Researcher: The target is a ribosomal protein eL8/eL30/eS12/Gadd45 domain-containing protein from Clostridia: MENDKALSMLGICRRAGKLSCGHDAAQTAIKHGHAMLCLLSSDASERLCEEFERACSSEGRSVPLIKTGYTMQEIGHATSLRSAVLTVDDRGLASRIQTILNIAYGEDNV

The starting binder is an antibody Fv: VH: QVQLVQSGAEVKKPGASVKVSCKAFGYTFTDFLIHWVRQAPGQGLEWVGWIKAYNGNTNYAQKFQGRVTMTRDTSISTAYMELSRLRSDDTAVYYCARANPFAPGMDIWGQGTMVTVSS VL: DIQMTQSPSSVSASVGDRVTIACRASESVVSFLNWYQQRPGKAPQLLIYAAKRLRSGVPSRFSGSGSGTDFTLTINSLQPEDFATYYCQQFSSSRPTFGGGTKLEIK

A model of the two together, with the target as the first chain:
Amino acid sequence: MENDKALSMLGICRRAGKLSCGHDAAQTAIKHGHAMLCLLSSDASERLCEEFERACSSEGRSVPLIKTGYTMQEIGHATSLRSAVLTVDDRGLASRIQTILNIAYGEDNV
Amino acid sequence: QVQLVQSGAEVKKPGASVKVSCKAFGYTFTDFLIHWVRQAPGQGLEWVGWIKAYNGNTNYAQKFQGRVTMTRDTSISTAYMELSRLRSDDTAVYYCARANPFAPGMDIWGQGTMVTVSS
Amino acid sequence: DIQMTQSPSSVSASVGDRVTIACRASESVVSFLNWYQQRPGKAPQLLIYAAKRLRSGVPSRFSGSGSGTDFTLTINSLQPEDFATYYCQQFSSSRPTFGGGTKLEIK
């Protein structure tokens, strides 16, 4: 866990004040155009996942949505914020996280 | 070079156990999950389970609960899958595959280990 | 567990053709679906992550689409190396499941 670069980056986002955690905060960040990346815990409910897929792609928005392999407990341990959904609200930090992900995967092929 | 290298083919009798190894090279083993996926001759892919290399936590397909045990040894970057009480329909190629826990797709696969169960 | 159904089970096509392969989930998997290519005698290879994210190094003639329960893999301008079996796989639940596969054969 201590060597996990992606979880460590979430901790950095939290300390920088650039993480919106929980349903209402994440929805607000997305609706107002502050969210640059949306992340779901592995144990997020289907209803929550469907809701945020719609939110991230509605009304011309194209916020990247990632369902992670981390449980709410693992996220909570790394960030002190136990949440099933969160947004990264900084373009630079969101880009760093996506770069970690892009080492193994390419860009969306829309 | 990132790769997964599996142990060699096994021939077993019904009722025996088999333990397949999967050694990781070229990346930090504890940063990833290892999935186990099997493929019976001429058939499709079947997920067996995963192990989180960083903490040893596991999740098994319901079909294999009680018969499969997945472990790892972080000192030698190796994952193991043990399947007990073998029967003829366990005959398959068994693959290990790595996934990033942040975006779980199985991006690197081992070469496969043929396990044949026959009397 | 979530059941994944692929159609067709096999398809015969010529080099240069456009081929579409369908995958249906027994319940919504949102967009949490991967596609794999398996050439004869080889291990599977990840092709597309999360319905439409093309793995680095995969040719742009491959594309994925869909959400919820219905997904497609499309190959534009089929090449000889594309003759393989293709599998979808959901990761919406904690127990991933694969589709039955679609074998793409040369006509």

How does it sit?

Modeller: All structures and outcomes here are computed predictions, not measurements. Numbering runs sequentially along each chain, without an antibody scheme.

Heavy-chain F102 lies in a largely hydrophobic target patch including A6, L10, Y70 and I97. Heavy-chain P101 shares a backbone hydrogen bond with target G69, and heavy-chain K52 forms a salt bridge with target E74. Light-chain V30 and F32 cover the area around target C49, while light-chain L46 and Y49 rest against target Y105.

Researcher: What happens with heavy-chain Y54A/F102Y plus light-chain S28M/Y49F?

Modeller: Heavy-chain Y54 grazes target M1, Y70 and E74, and F102 occupies the hydrophobic patch. Light-chain S28 hydrogen-bonds to target E50, and Y49 meets target Y105. The variant ranks worse, with no reliable pose. Burying a hydroxyl or losing the hydrogen bond could be costly, but neither effect is isolated.

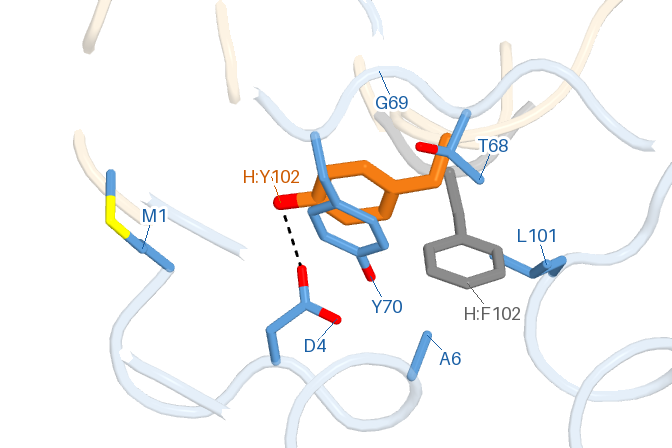
Heavy-chain F102Y near target A6, T68 and Y70, with the old side chain gray, the new one orange and target residues blue. Throughout, dashed lines are the polar contacts of just the one model drawn; only those that persist from model to model count as bonds in the text.

Researcher: And heavy-chain K52R/A103S with light-chain V30S/R55K?

Modeller: Heavy-chain K52 pairs with target E74, and A103 brushes target L101. Light-chain V30 lies against target C49, E50 and E53, while R55 skims target A104 to G106. This also ranks worse, so the start remains the working design. Its placement is uncertain, leaving lost valine packing as only one possible cause.

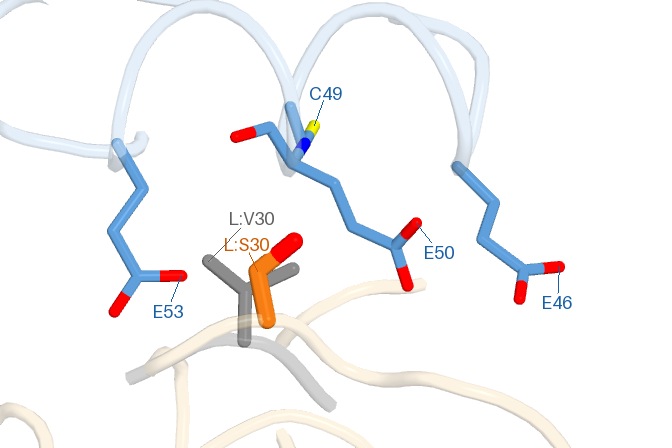
Light-chain V30S beside target E46, C49, E50 and E53.

Researcher: What about heavy-chain L33F with light-chain F91Y?

Modeller: The leucine has no consistent target contact, and the phenylalanine just reaches target K67. The pair ranks far better and becomes the working design. Heavy-chain F33 now rests on target G69, while light-chain Y91 still only grazes K67. Heavy-chain D31 gains a hydrogen bond to the target K5 backbone, though it also approaches the like-charged target D4. The new ring may fill a gap over the glycine, but either replacement could be responsible.

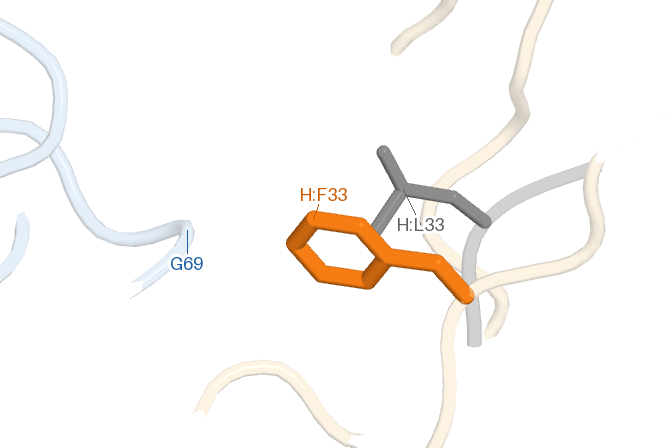
Heavy-chain L33F next to target G69.

Researcher: How does light-chain K52Y fare?

Modeller: That lysine hydrogen-bonds through its backbone to target N109. The ranking is about the same, and the replacement is not kept. Tyrosine finds no lasting contact, suggesting that this bond matters little.

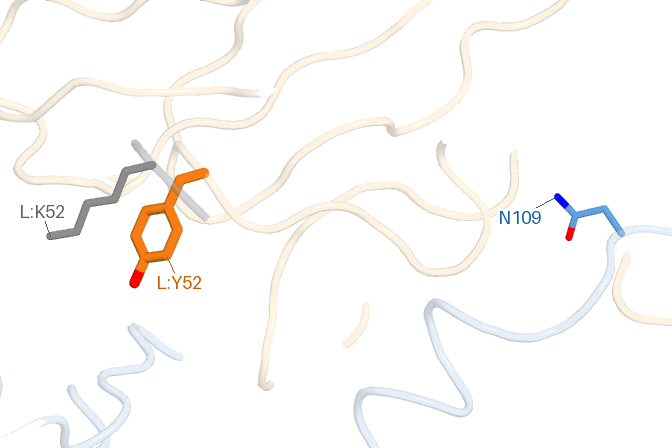
Light-chain K52Y with target N109.

Researcher: And heavy-chain N100H?

Modeller: The asparagine touches target L101 and hydrogen-bonds to its backbone. Histidine ranks better and joins the working design. It settles against target I100, and heavy-chain F102 trades target L101 for I100 too. Heavy-chain P101 gains packing against target G69, and heavy-chain N55 a hydrogen bond to target E74. The compact ring seems to improve how neighbouring residues sit.

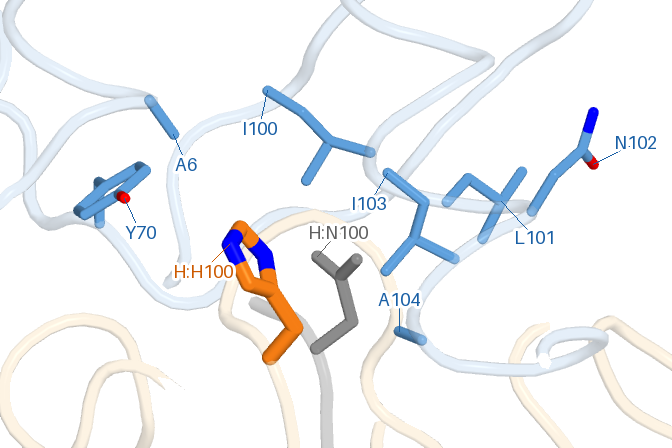
Heavy-chain N100H near target I100, L101 and A104.

Researcher: What does light-chain Y91L do?

Modeller: In the working design, this tyrosine lies against target K67. With leucine, the variant ranks worse. It scarcely reaches K67, and the bond from heavy-chain N55 to target E74 disappears. A broad ring probably covers the lysine's long hydrocarbon stem more effectively.

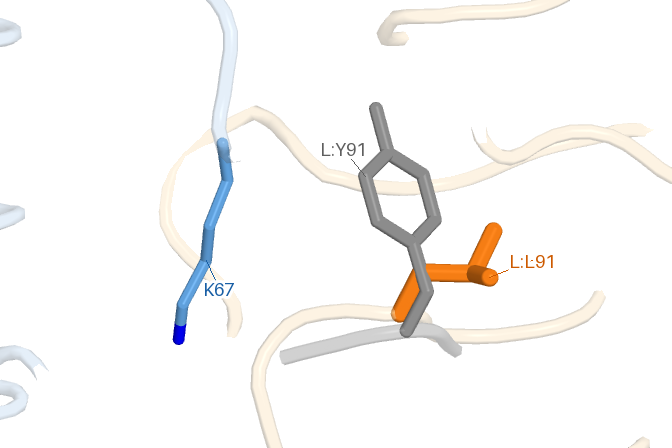
Light-chain Y91L beside target K67.

Researcher: How about heavy-chain H100Y with light-chain F32D?

Modeller: The histidine contacts target I100, and the phenylalanine covers target L40, C49, L65 and K67. This variant ranks far worse and has no dependable pose. Putting a carboxylate on that mostly nonpolar surface is probably costly because it must shed water, although the bulkier tyrosine may contribute.

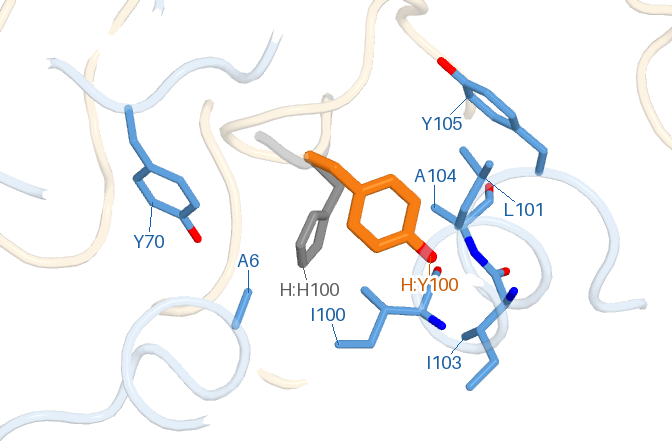
Heavy-chain H100Y, overlaid on the earlier design's pose, near target I100, L101 and A104.

Researcher: And heavy-chain K52Q/Y54R with light-chain F32D/Y49L?

Modeller: Heavy-chain K52 bonds to target E74 and the G69 backbone, and heavy-chain Y54 now hydrogen-bonds to E74 too. Light-chain F32 covers the target C49 patch, and Y49 meets target Y105. Again the result ranks far worse, without a trustworthy placement. The recurrence of light-chain F32D makes it suspect, but glutamine also lacks the charge for the salt bridge.

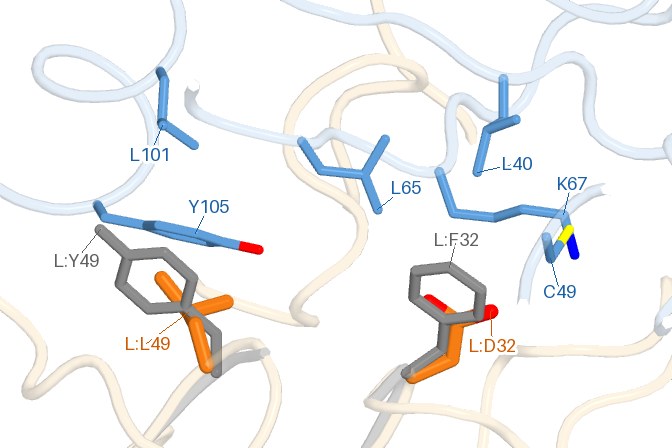
Light-chain F32D/Y49L, overlaid on the earlier design's pose, with target L40, C49, K67 and Y105.

Researcher: What comes of heavy-chain Y54N/H100F?

Modeller: The tyrosine bonds to target E74, and the histidine leans on target I100. The combination ranks worse. Heavy-chain N54 only skims the target's N-terminus and Y70, while heavy-chain F100 contacts target L101 instead. Heavy-chain P101 and F102 lose their packing against target G69 and I100, respectively. Undoing those gains from histidine may be part of the cost.

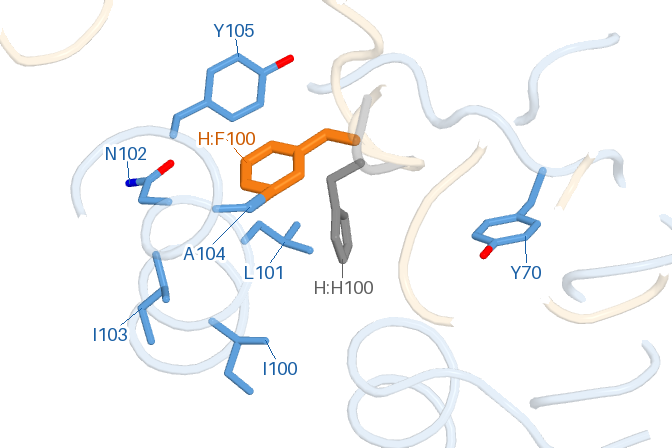
Heavy-chain H100F near target Y70, I100 and L101.

Researcher: What about heavy-chain F102V with light-chain F32H?

Modeller: The heavy-chain ring spans target A6, L10, L39, T68, Y70, I97 and I100, and the light-chain ring covers the target C49 patch. Replacing both ranks far worse. Valine reaches only target I66 and Y70, and histidine only target K67. Reduced nonpolar burial is the likely reason, though each site's share is unknown.

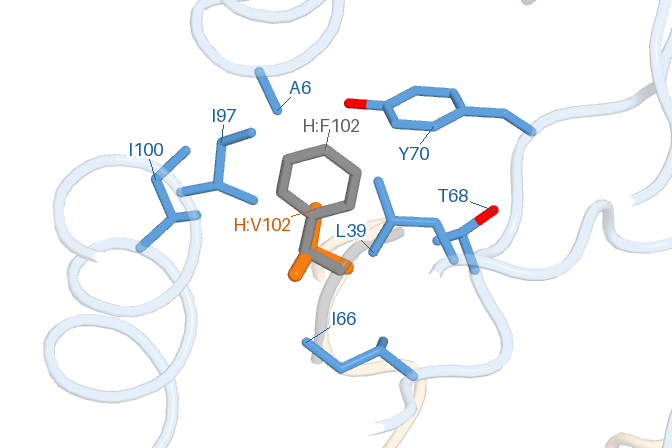
Heavy-chain F102V among target A6, I66, Y70 and I97.

Researcher: And heavy-chain D31K?

Modeller: The aspartate touches target K5 and sits near the negative target D4. Reversing its charge ranks worse. Lysine makes no persistent contact, and others vanish: heavy-chain N55 with target E74, heavy-chain F102 with target I100, and light-chain S56 with target G106. Removing one apparent repulsion may simply create another, with target K5.

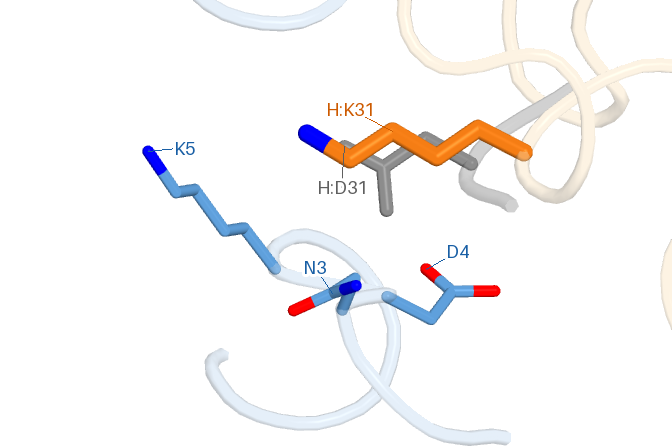
Heavy-chain D31K beside target N3, D4 and K5.

Researcher: How does heavy-chain P101T compare?

Modeller: Proline nestles against target G69 and Y70, with a backbone bond to G69. Threonine ranks worse. It keeps that bond and adds one to Y70, but packing against G69 goes, as do the contacts of heavy-chain F102 with target I100 and light-chain S56 with target G106. Proline's rigidity may be worth more than an extra hydrogen bond.

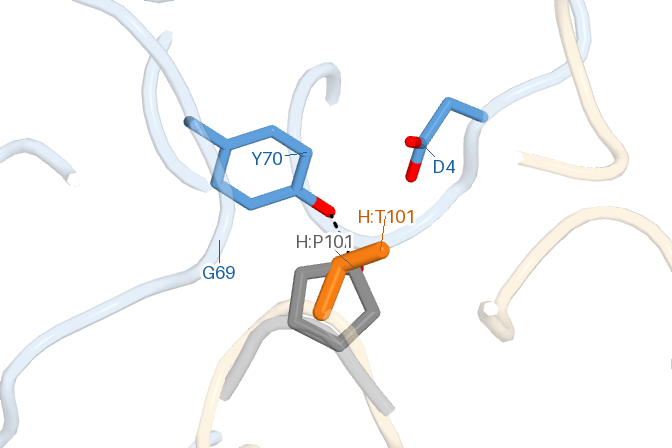
Heavy-chain P101T with target D4, G69 and Y70.

Researcher: What about heavy-chain F32H?

Modeller: This phenylalanine has no stable target contact. The ranking is essentially unchanged, and the working design stays. Histidine makes no regular contact either, which probably explains the tolerance.

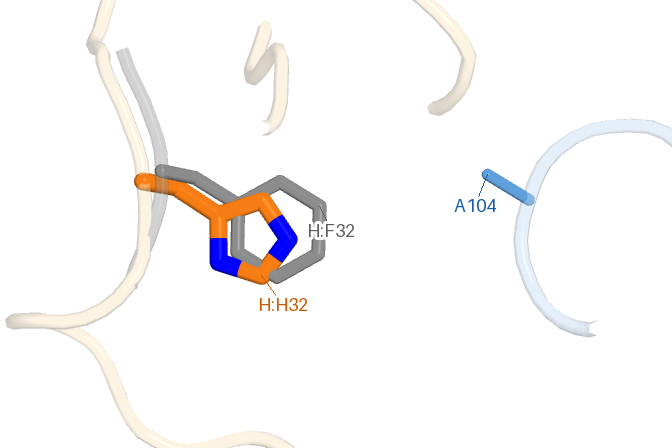
Heavy-chain F32H with target A104.

Researcher: And heavy-chain A53P/Y54F/H100F/F102L?

Modeller: Heavy-chain A53 has no regular partner, Y54 bonds to target E74, H100 touches target I100, and F102 fills the hydrophobic patch. The variant ranks worse. Proline makes no lasting contact, while heavy-chain F54 spreads over target N3, D4, L7, Y70 and E74. Heavy-chain F100 meets target A6 and I100, and L102 meets target A6, T68 and Y70. Heavy-chain P101 loses its packing on target G69, but the contacts identify no clear cause.

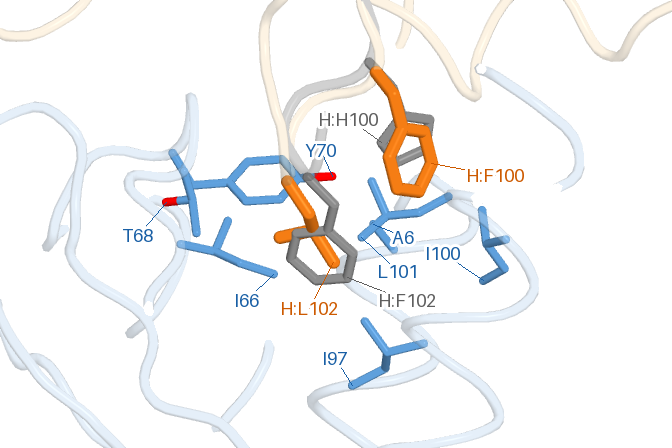
Heavy-chain H100F/F102L near target A6, T68, Y70 and I100.

Researcher: What about heavy-chain A53T/Y54F/F102L with light-chain S94T?

Modeller: Neither the alanine nor the serine has a consistent contact, while the tyrosine bonds to target E74 and the phenylalanine fills its patch. This one ranks better and becomes the working design. Heavy-chain F54 and L102 sit much as in the previous variant, with F54 also reaching target E2. Heavy-chain T53 has no steady partner, but light-chain T94 meets target S42, and heavy-chain F33 adds target Y70. The contrast with the previous variant could come from keeping heavy-chain H100, having threonine instead of proline at heavy-chain 53, or adding light-chain T94.

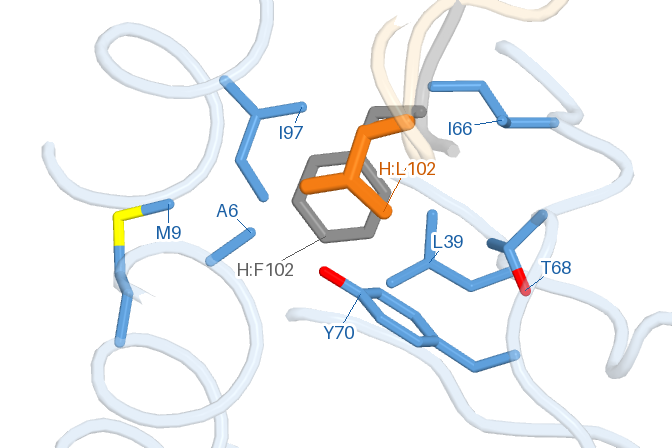
Heavy-chain F102L among target A6, T68, Y70 and I97.

Researcher: And heavy-chain R98L/G105T/D107E with light-chain Y91R?

Modeller: Heavy-chain R98 grazes target A104, G105 bonds through its backbone to target Y105, and D107 rests on that same tyrosine. Light-chain Y91 covers target K67. The variant ranks worse, and the pose moves.

Heavy-chain L98 has no stable contact, T105 only brushes target Y105, and E107 touches target A104 and Y105. Light-chain R91 bonds to the target K67 backbone. Contacts appear at target M1 and E53, but heavy-chain D31 loses its bond to target K5, and heavy-chain F33 and K52 lose packing on target Y70 and E74. The shift plausibly costs more than it gains.

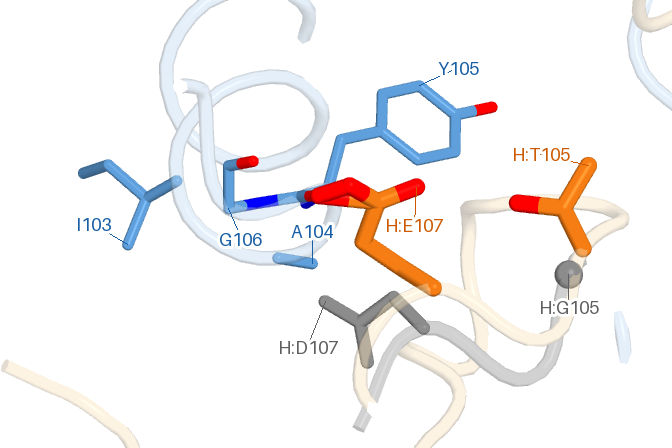
Heavy-chain G105T/D107E beside target A104, Y105 and G106.

Researcher: Which design is best overall?

Modeller: The one carrying heavy-chain L33F/A53T/Y54F/N100H/F102L and light-chain F91Y/S94T. It ranks far better than the start, and its interface is predicted with confidence: VH: QVQLVQSGAEVKKPGASVKVSCKAFGYTFTDFFIHWVRQAPGQGLEWVGWIKTFNGNTNYAQKFQGRVTMTRDTSISTAYMELSRLRSDDTAVYYCARAHPLAPGMDIWGQGTMVTVSS VL: DIQMTQSPSSVSASVGDRVTIACRASESVVSFLNWYQQRPGKAPQLLIYAAKRLRSGVPSRFSGSGSGTDFTLTINSLQPEDFATYYCQQYSSTRPTFGGGTKLEIK

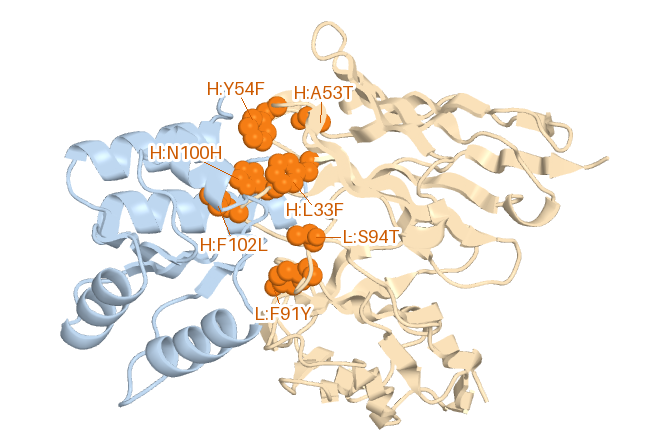
The whole final complex, with the target pale blue, the binder pale orange and side chains that differ from the start as orange spheres.

Researcher: So what does this target want from a binder?

Modeller: The predictions favor close packing around target G69 and Y70, supplied by aromatic heavy-chain F33 and F54, rigid P101, and leucine or phenylalanine at 102. Histidine is preferred at heavy-chain 100, against target I100. Polar anchors surround this core: heavy-chain K52 and N55 at target E74, and heavy-chain D31 at the target K5 backbone.

They also favor rings at light-chain 32 and 91 around target K67, with compact light-chain V30 and T94 beside target C49 and S42. Target Y105 is held by light-chain L46 and Y49 and by backbone bonds from heavy-chain A103 and G105.

Single replacements argue against lysine at heavy-chain 31, threonine at heavy-chain 101 and leucine at light-chain 91. Less directly, combined variants warn against polar or charged residues at light-chain 32, larger rings at heavy-chain 100, and valine or tyrosine at heavy-chain 102.